# A nanobody against a Comamonadaceae cupin

The target is a cupin from Comamonadaceae, possibly one domain of a larger protein, and the binder is a 112-residue nanobody.

Target sequence: MTATRIVHHFGAHTYIKETHIDAGTILPKHKHSFDHLSVLVSGSVLLTVDDESRAITGYTTLKIEAGKAHTVSALTDVIWLCIHATEETDPEKVDHVLIKEH

Starting nanobody: EVQLVESGGGLVQAGGSLRLSCVASGIGANVDSMAWYRQPPGNERDWVATIYDDIIDYADSVKGRFTVSRDNAKNTLYLQMNSLEPEDTATYYCWDYIKQIWGQGTLVTVSS

Computed backbone of the complex, before any changes:
Amino acid sequence: MTATRIVHHFGAHTYIKETHIDAGTILPKHKHSFDHLSVLVSGSVLLTVDDESRAITGYTTLKIEAGKAHTVSALTDVIWLCIHATEETDPEKVDHVLIKEH
Amino acid sequence: EVQLVESGGGLVQAGGSLRLSCVASGIGANVDSMAWYRQPPGNERDWVATIYDDIIDYADSVKGRFTVSRDNAKNTLYLQMNSLEPEDTATYYCWDYIKQIWGQGTLVTVSS
Repeated sequence: MTATRIVHHFGAHTYIKETHIDAGTILPKHKHSFDHLSVLVSGSVLLTVDDESRAITGYTTLKIEAGKAHTVSALTDVIWLCIHATEETDPEKVDHVLIKEH
Repeated sequence: EVQLVESGGGLVQAGGSLRLSCVASGIGANVDSMAWYRQPPGNERDWVATIYDDIIDYADSVKGRFTVSRDNAKNTLYLQMNSLEPEDTATYYCWDYIKQIWGQGTLVTVSS
């Protein structure tokens, strides 16, 4: 499979996970503990939430509901932002706080 | 249950052409949202091309040489591969984005 690159941004009680996703990448299914906002900055993805899929082309803002499983397939090169309210500031720990088991 | 079956692989000389097919069968089968991937010997599976509704895109390494297409009446996805190079040697797989299933693969070997 192709690769992703992540840039972490922390500040103002907020974490932004900036993900650069190569075309053809299929991100694994996962759930989040809390609702969060996302921005598809550029490119197109297929977003699957609980067995319902829709194609989304950037620039688009989204809300991902807590507790729902979702999968992302990059149809083109993609820049995606996940925005979370959190006090965690350690890049190595932040996913542990935000993501439920896959 | 939907199945994907690739065909059309084989041995070809560098500079040659091949056309791969991927037939989708079973209840609810379609080729609306598809991709081609390839796995070179001893390597990870790499993305080759996507055809999703009106979105068509290619990996840089195959742009201008490969063309993805489909025939909805036959539930068949195609990959036309021209100007083949030894680096194109791989097992080629089709992928259904919606149903999240792989085909069995078809081997393409390009000799110098």

Numbering runs sequentially along each chain and follows no antibody scheme. The site on the target combines strand residues, including L46, A55, T71 and S73, with loop residues, including A23, G24, I26, L27 and L75. At the start, the nanobody's framework covers A23, G24 and I26, while CDR2 and CDR3 meet the surface around L46 and L75.

All structures and effects on binding here are computed by a structure prediction model, not measured. Substitutions are always in the binder, and each mutant is compared with its parent, the best design so far.

## Y52->A

Y52, in CDR2, lies against target L46, A55 and L75. Once Y52->A is made, the binder is predicted to grip the target more tightly than the parent does.

Alanine keeps only the L75 contact, and binder I98 leaves target L46. However, binder T50, I55 and D57 now reach target L75, S44 and T76, respectively. Removing the ring probably lets CDR2 settle closer. This mutant becomes the parent.

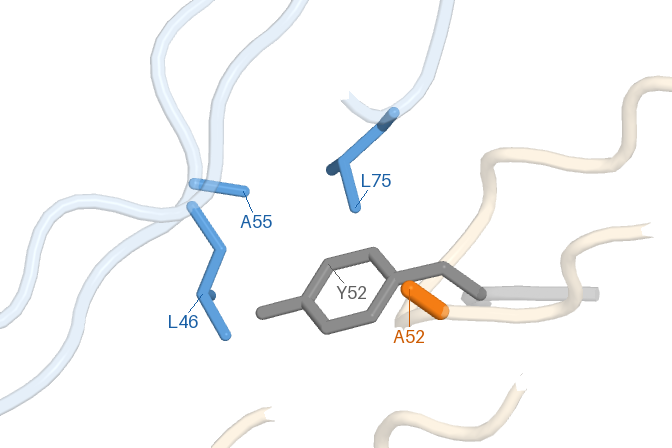
Y52->A beside target L46, A55 and L75, with the old side chain gray, the new one orange and target residues blue. Dashes in these pictures mark polar contacts in a single prediction; a bond that most other predictions lack is treated as absent in the text.

## I55->V + D57->S + Y97->S

In CDR2, I55 touches target S44 and L75, and D57 touches T76. Y97, in CDR3, covers target L46, S73 and L75. With all three substituted, the predicted grip is greatly loosened.

The model cannot place this binder reliably. Every side chain shrinks, so lost packing around target L46 and L75 is a plausible cause.

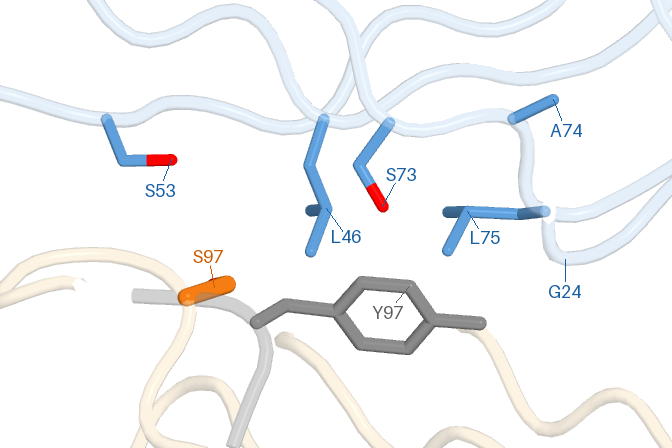
Y97->S with target G24, L46, S53, S73, A74 and L75.

## S33->A + D57->N

S33, in CDR1, grazes target L46, and D57 rests against target T76. Given S33->A + D57->N, the model expects improved binding.

A33 remains marginal, while N57 keeps the T76 contact and hydrogen-bonds to the backbone of target L75. Framework Y37 and W102 also pick up target I26. An amide can donate a hydrogen bond where aspartate cannot, which may explain the gain, though neither substitution is tested alone. Both are carried forward.

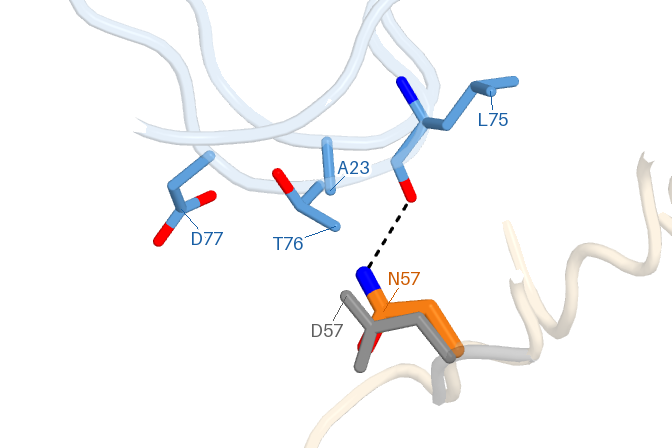
D57->N with target A23, L75, T76 and D77.

## A52->G + I55->L + Y97->A

A52, I55 and Y97 all touch target L75, with I55 also reaching S44 and Y97 reaching L46 and S73. Once these substitutions are made, the binder is predicted to hold the target far more loosely.

No dependable bound arrangement emerges. Trimming two side chains and reshaping a third probably leaves the target's leucines poorly covered.

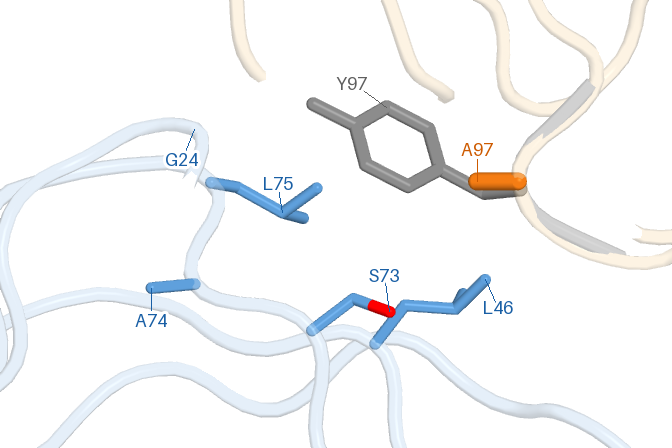
Y97->A, laid onto the parent's pose, with target G24, L46, S73, A74 and L75.

## T50->A

T50, in CDR2, leans on target L75. The binder is altered by T50->A, and its predicted grip stays about as it was.

A50 only brushes L75, while binder A33 moves against target L46. The threonine contact seems dispensable or compensated. The parent is retained.

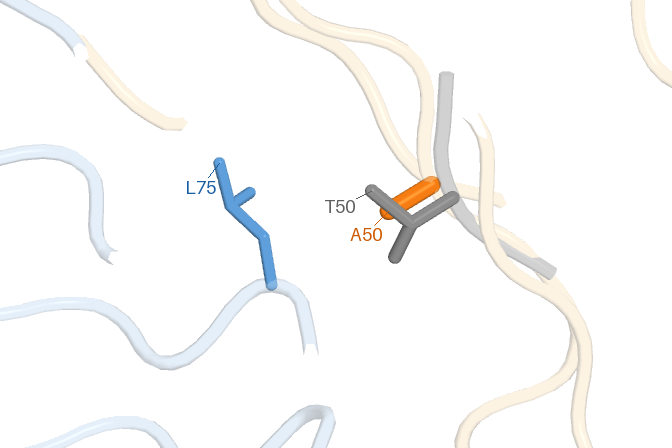
T50->A beside target L75.

## Y58->T

Y58, in CDR2, has no consistent contact with the target. Given Y58->T, the model expects essentially unaltered binding.

Threonine makes no steady contact either, as fits a position outside the interface. The parent keeps Y58.

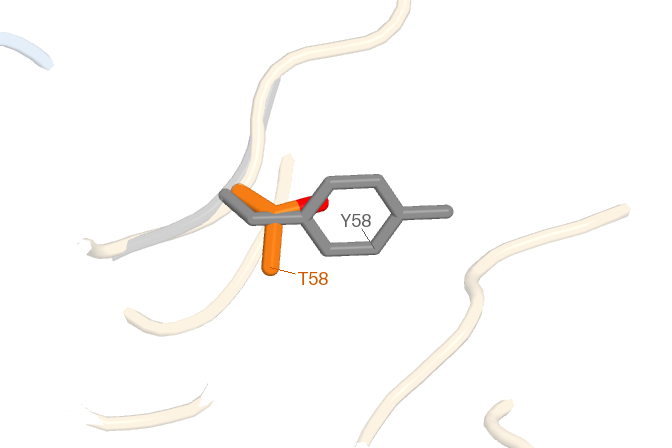
Y58->T, with no target residue near enough to be drawn.

## D53->N + I55->M

In CDR2, D53 touches target A55, and I55 touches target S44 and L75. Once both are substituted, the binder is predicted to grip far more loosely than the parent.

N53 merely skims target L46, R54 and A55. M55 keeps L75 but loses S44, and binder T50 also leaves L75. Flexible methionine may seat the loop less well than branched isoleucine, but the two effects cannot be separated.

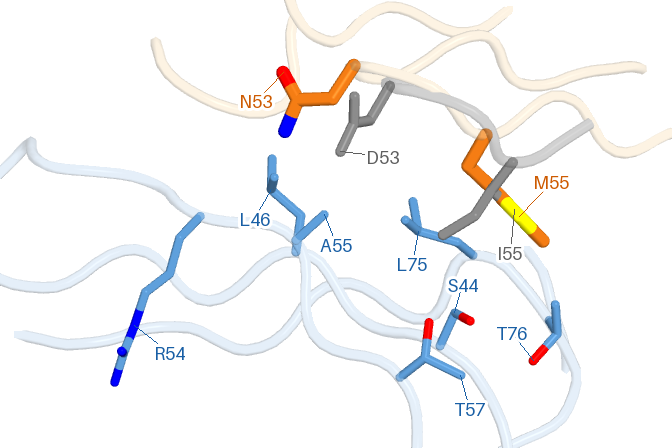
D53->N + I55->M with target S44, L46, R54, A55, T57, L75 and T76.

## T50->W

The parent's T50 sits against target L75. The binder is altered by T50->W, and its predicted grip is greatly loosened.

The model finds no convincing way to dock it. In this parent, an indole is probably hard to accommodate where threonine or alanine fits.

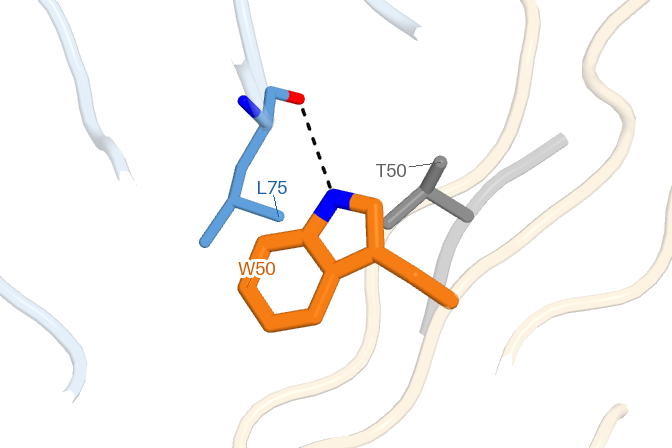
T50->W beside target L75.

## A33->S + N57->D + Q100->K

A33 grazes target L46, N57 bonds to the target L75 backbone, and Q100, in CDR3, grazes target T71. Given these three substitutions, the model expects diminished binding.

K100 makes fuller contact with T71, but S33 has no steady partner, D57 lacks the hydrogen bond, and binder Y37 and W102 lose target I26. Reversing the earlier pair of substitutions seems to undo its benefit, although lysine may contribute.

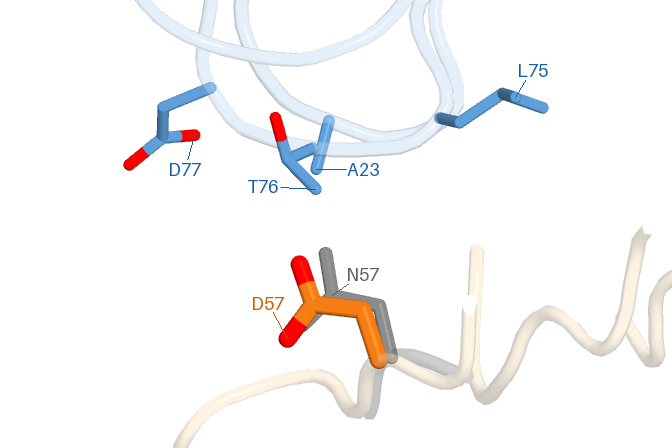
N57->D with target A23, L75, T76 and D77.

## Y97->L + I98->V + Q100->R

In CDR3, Y97 covers target L46, S73 and L75, I98 touches target S53, and Q100 just reaches target T71. Once all three are substituted, the binder is predicted to grip more tightly.

L97 retains L46 and S73, while V98 makes only glancing contacts. R100 lies against T71 and hydrogen-bonds to the backbone of target L27. Binder T50 loosens from target L75, and I55 leaves target S44. Arginine's long reach and hydrogen-bond donors may outweigh these losses, though this mutant cannot apportion credit. It becomes the parent.

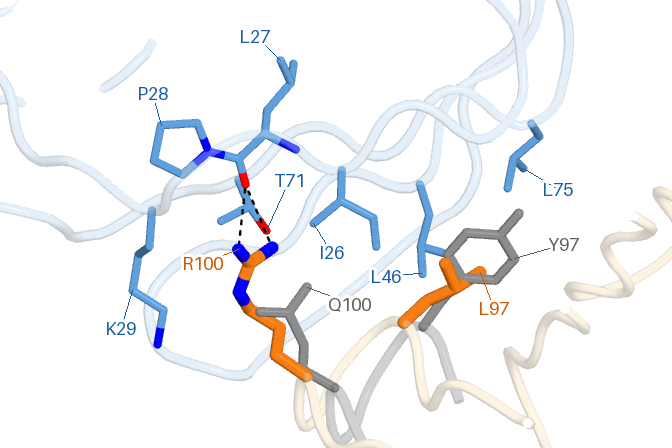
Y97->L + Q100->R with target I26, L27, P28, K29, L46, T71 and L75.

## R100->K

R100 spans target T71 and the L27 backbone. The binder is altered by R100->K alone, and its predicted grip is loosened.

Lysine bonds to target S73 instead, giving up both of arginine's contacts, and binder D53 leaves target A55. Since the charge is unchanged, the reach and geometry of the guanidinium group appear to matter.

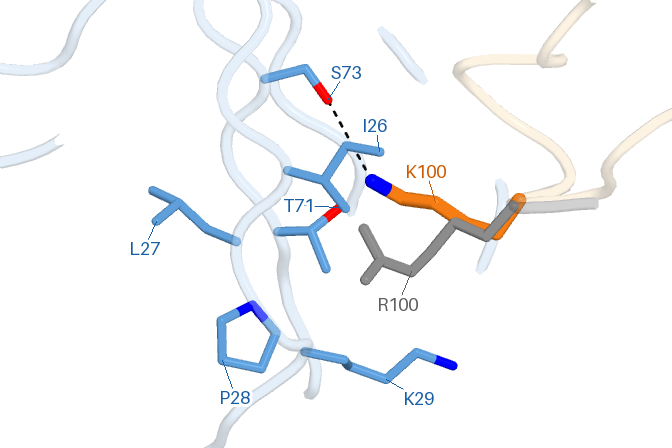
R100->K with target I26, L27, P28, K29, T71 and S73.

## D53->V

D53 rests against target A55. Given D53->V, the model expects binding to be much the same.

Valine makes the same contact, suggesting that it does not depend on a negative charge. The parent keeps D53.

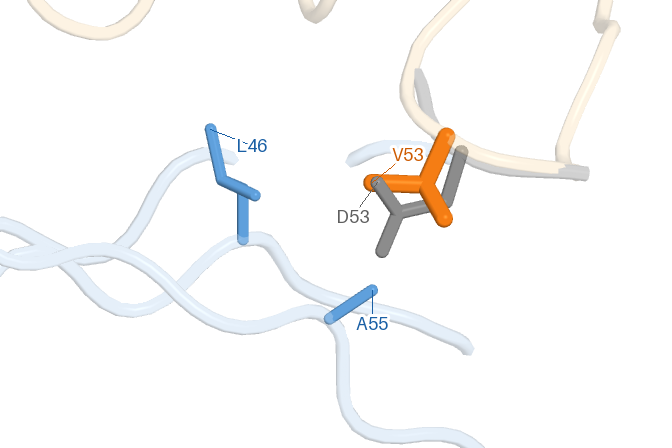
D53->V with target L46 and A55.

## L97->N + V98->T + R100->K

L97 touches target L46 and S73, V98 skims the nearby surface, and R100 bonds to the target L27 backbone. Once these substitutions are made, the binder is predicted to grip far more loosely.

N97 keeps L46 and bonds to S73, T98 stays peripheral, and K100 bonds to target T71 in place of L27. Binder A33 and T50 gain contact with target L46 and L75, respectively. Lysine is already unfavorable alone, and burying polar groups beside L46 probably adds a cost that the new bonds do not repay.

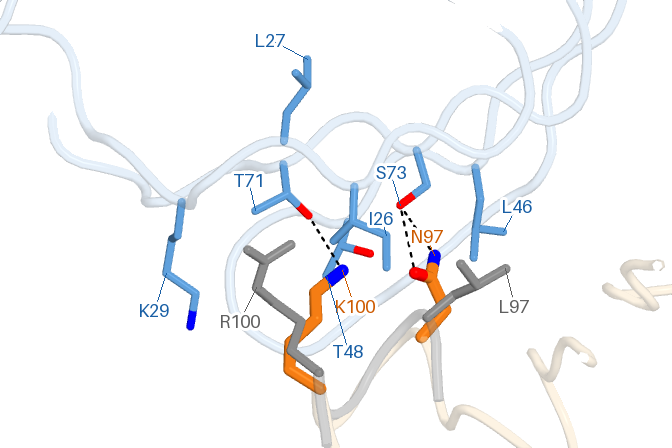
L97->N + R100->K with target I26, L27, K29, L46, T48, T71 and S73.

## I55->P + L97->F

I55 lies against target L75, and L97 against target L46 and S73. With both substituted, the predicted grip is greatly loosened.

F97 preserves leucine's contacts, but P55 only brushes target S44, and both it and binder A52 lose L75. Proline, which restricts the backbone and cannot donate a hydrogen bond, is the likelier cause, perhaps by distorting CDR2.

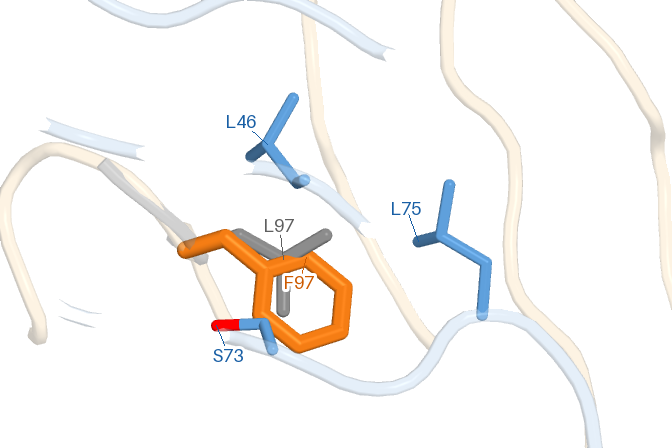
L97->F with target L46, S73 and L75.

## A52->Y + V98->L + R100->Q

A52 touches target L75, V98 skims target L46, T48, D51 and S53, and R100 bonds to the target L27 backbone. Given these three substitutions, the model expects sharply diminished binding.

Y52 trades L75 for target L46 and A55, and L98 also meets L46. Q100 loses the backbone bond, and binder D53 leaves A55. Renewed bulk at 52 and the loss of arginine probably both count, in line with the single substitutions at those positions.

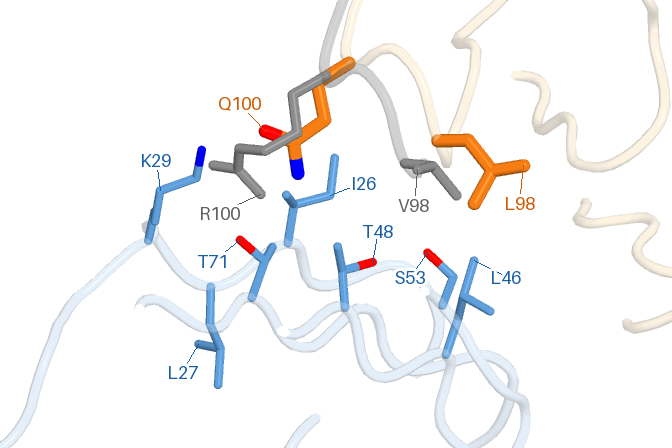
V98->L + R100->Q with target I26, L27, K29, L46, T48, S53 and T71.

## T50->W + L97->T

T50 now only grazes target L75, while L97 touches target L46 and S73. Once both are substituted, the binder is predicted to grip more loosely than the parent.

This time tryptophan finds a place against target G24, S73, A74 and L75, bonding to the A74 backbone. T97 keeps L46 but loses S73. The smaller residue at 97 may make room for the indole, yet the added contacts bring no net benefit.

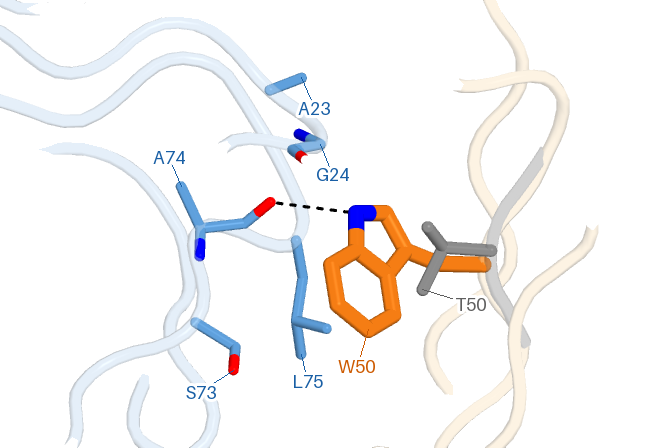
T50->W with target A23, G24, S73, A74 and L75.

## I55->P + R100->Y

I55 touches target L75, and R100 engages target L27 and T71. With both substituted, the predicted grip is greatly loosened.

Y100 preserves the L27 backbone bond and spreads across target I26, L27, K29 and T71, while binder Y37 and E44 reach target M1. P55, however, has no steady contact. Proline is again the likelier cause, leaving tyrosine's own effect unresolved.

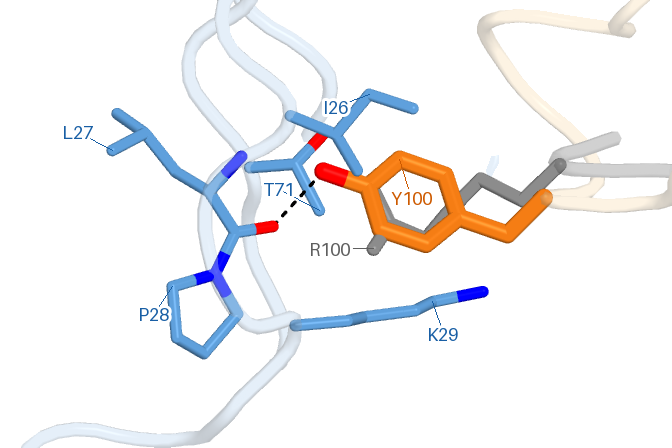
R100->Y with target I26, L27, P28, K29 and T71.

## N57->Y

N57 hydrogen-bonds to the backbone of target L75. Given N57->Y, the model expects sharply diminished binding.

Tyrosine touches target S44, L75 and T76 but lacks that bond. Binder A52 and I55 lose L75, and D53 loses target A55, suggesting that the ring pushes CDR2 off the surface.

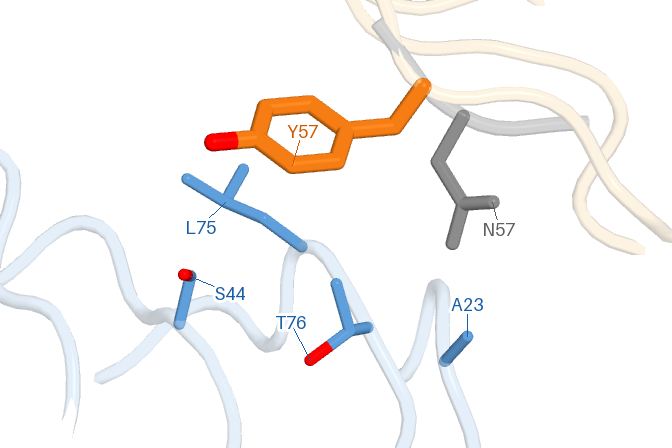
N57->Y with target A23, S44, L75 and T76.

## What the target wants from a binder

The best design carries S33->A + Y52->A + D57->N + Y97->L + I98->V + Q100->R. It is predicted to bind far better than the starting nanobody, with moderate confidence in the modelled interface.

Final nanobody: EVQLVESGGGLVQAGGSLRLSCVASGIGANVDAMAWYRQPPGNERDWVATIADDIINYADSVKGRFTVSRDNAKNTLYLQMNSLEPEDTATYYCWDLVKRIWGQGTLVTVSS

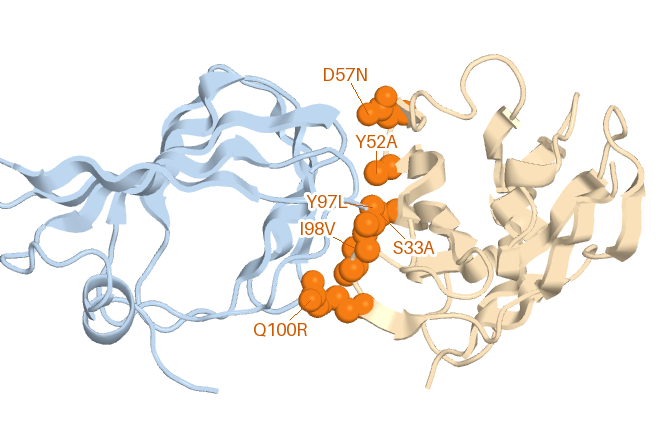
The final complex, with the target pale blue, the binder pale orange and side chains that differ from the start as orange spheres.

The predictions favor compact packing around target L75, supported by hydrogen bonds to the target's backbone. In CDR2, that means a small residue at 52, isoleucine at 55 and asparagine at 57 to bond to L75. Every mutant that replaces I55 fares far worse, although each carries other substitutions.

In CDR3, they favor a hydrophobic side chain such as leucine at 97, against target L46 and S73, and arginine at 100, reaching target T71 and the L27 backbone. Framework Y37, W47, W95's neighbor across the loop W102, and CDR3 W95 itself supply aromatic cover for target A23, G24 and I26, with Y37 bonding to the G24 backbone, though none is varied here.

Alanine at 50, valine at 53 and threonine at 58 are each tolerated. The predictions disfavor large rings at 50, 52 and 57 and lysine at 100, and less directly proline at 55 and small or polar residues at 97. On this surface, extra contacts count for little when they come at the cost of CDR2's fit around target L75.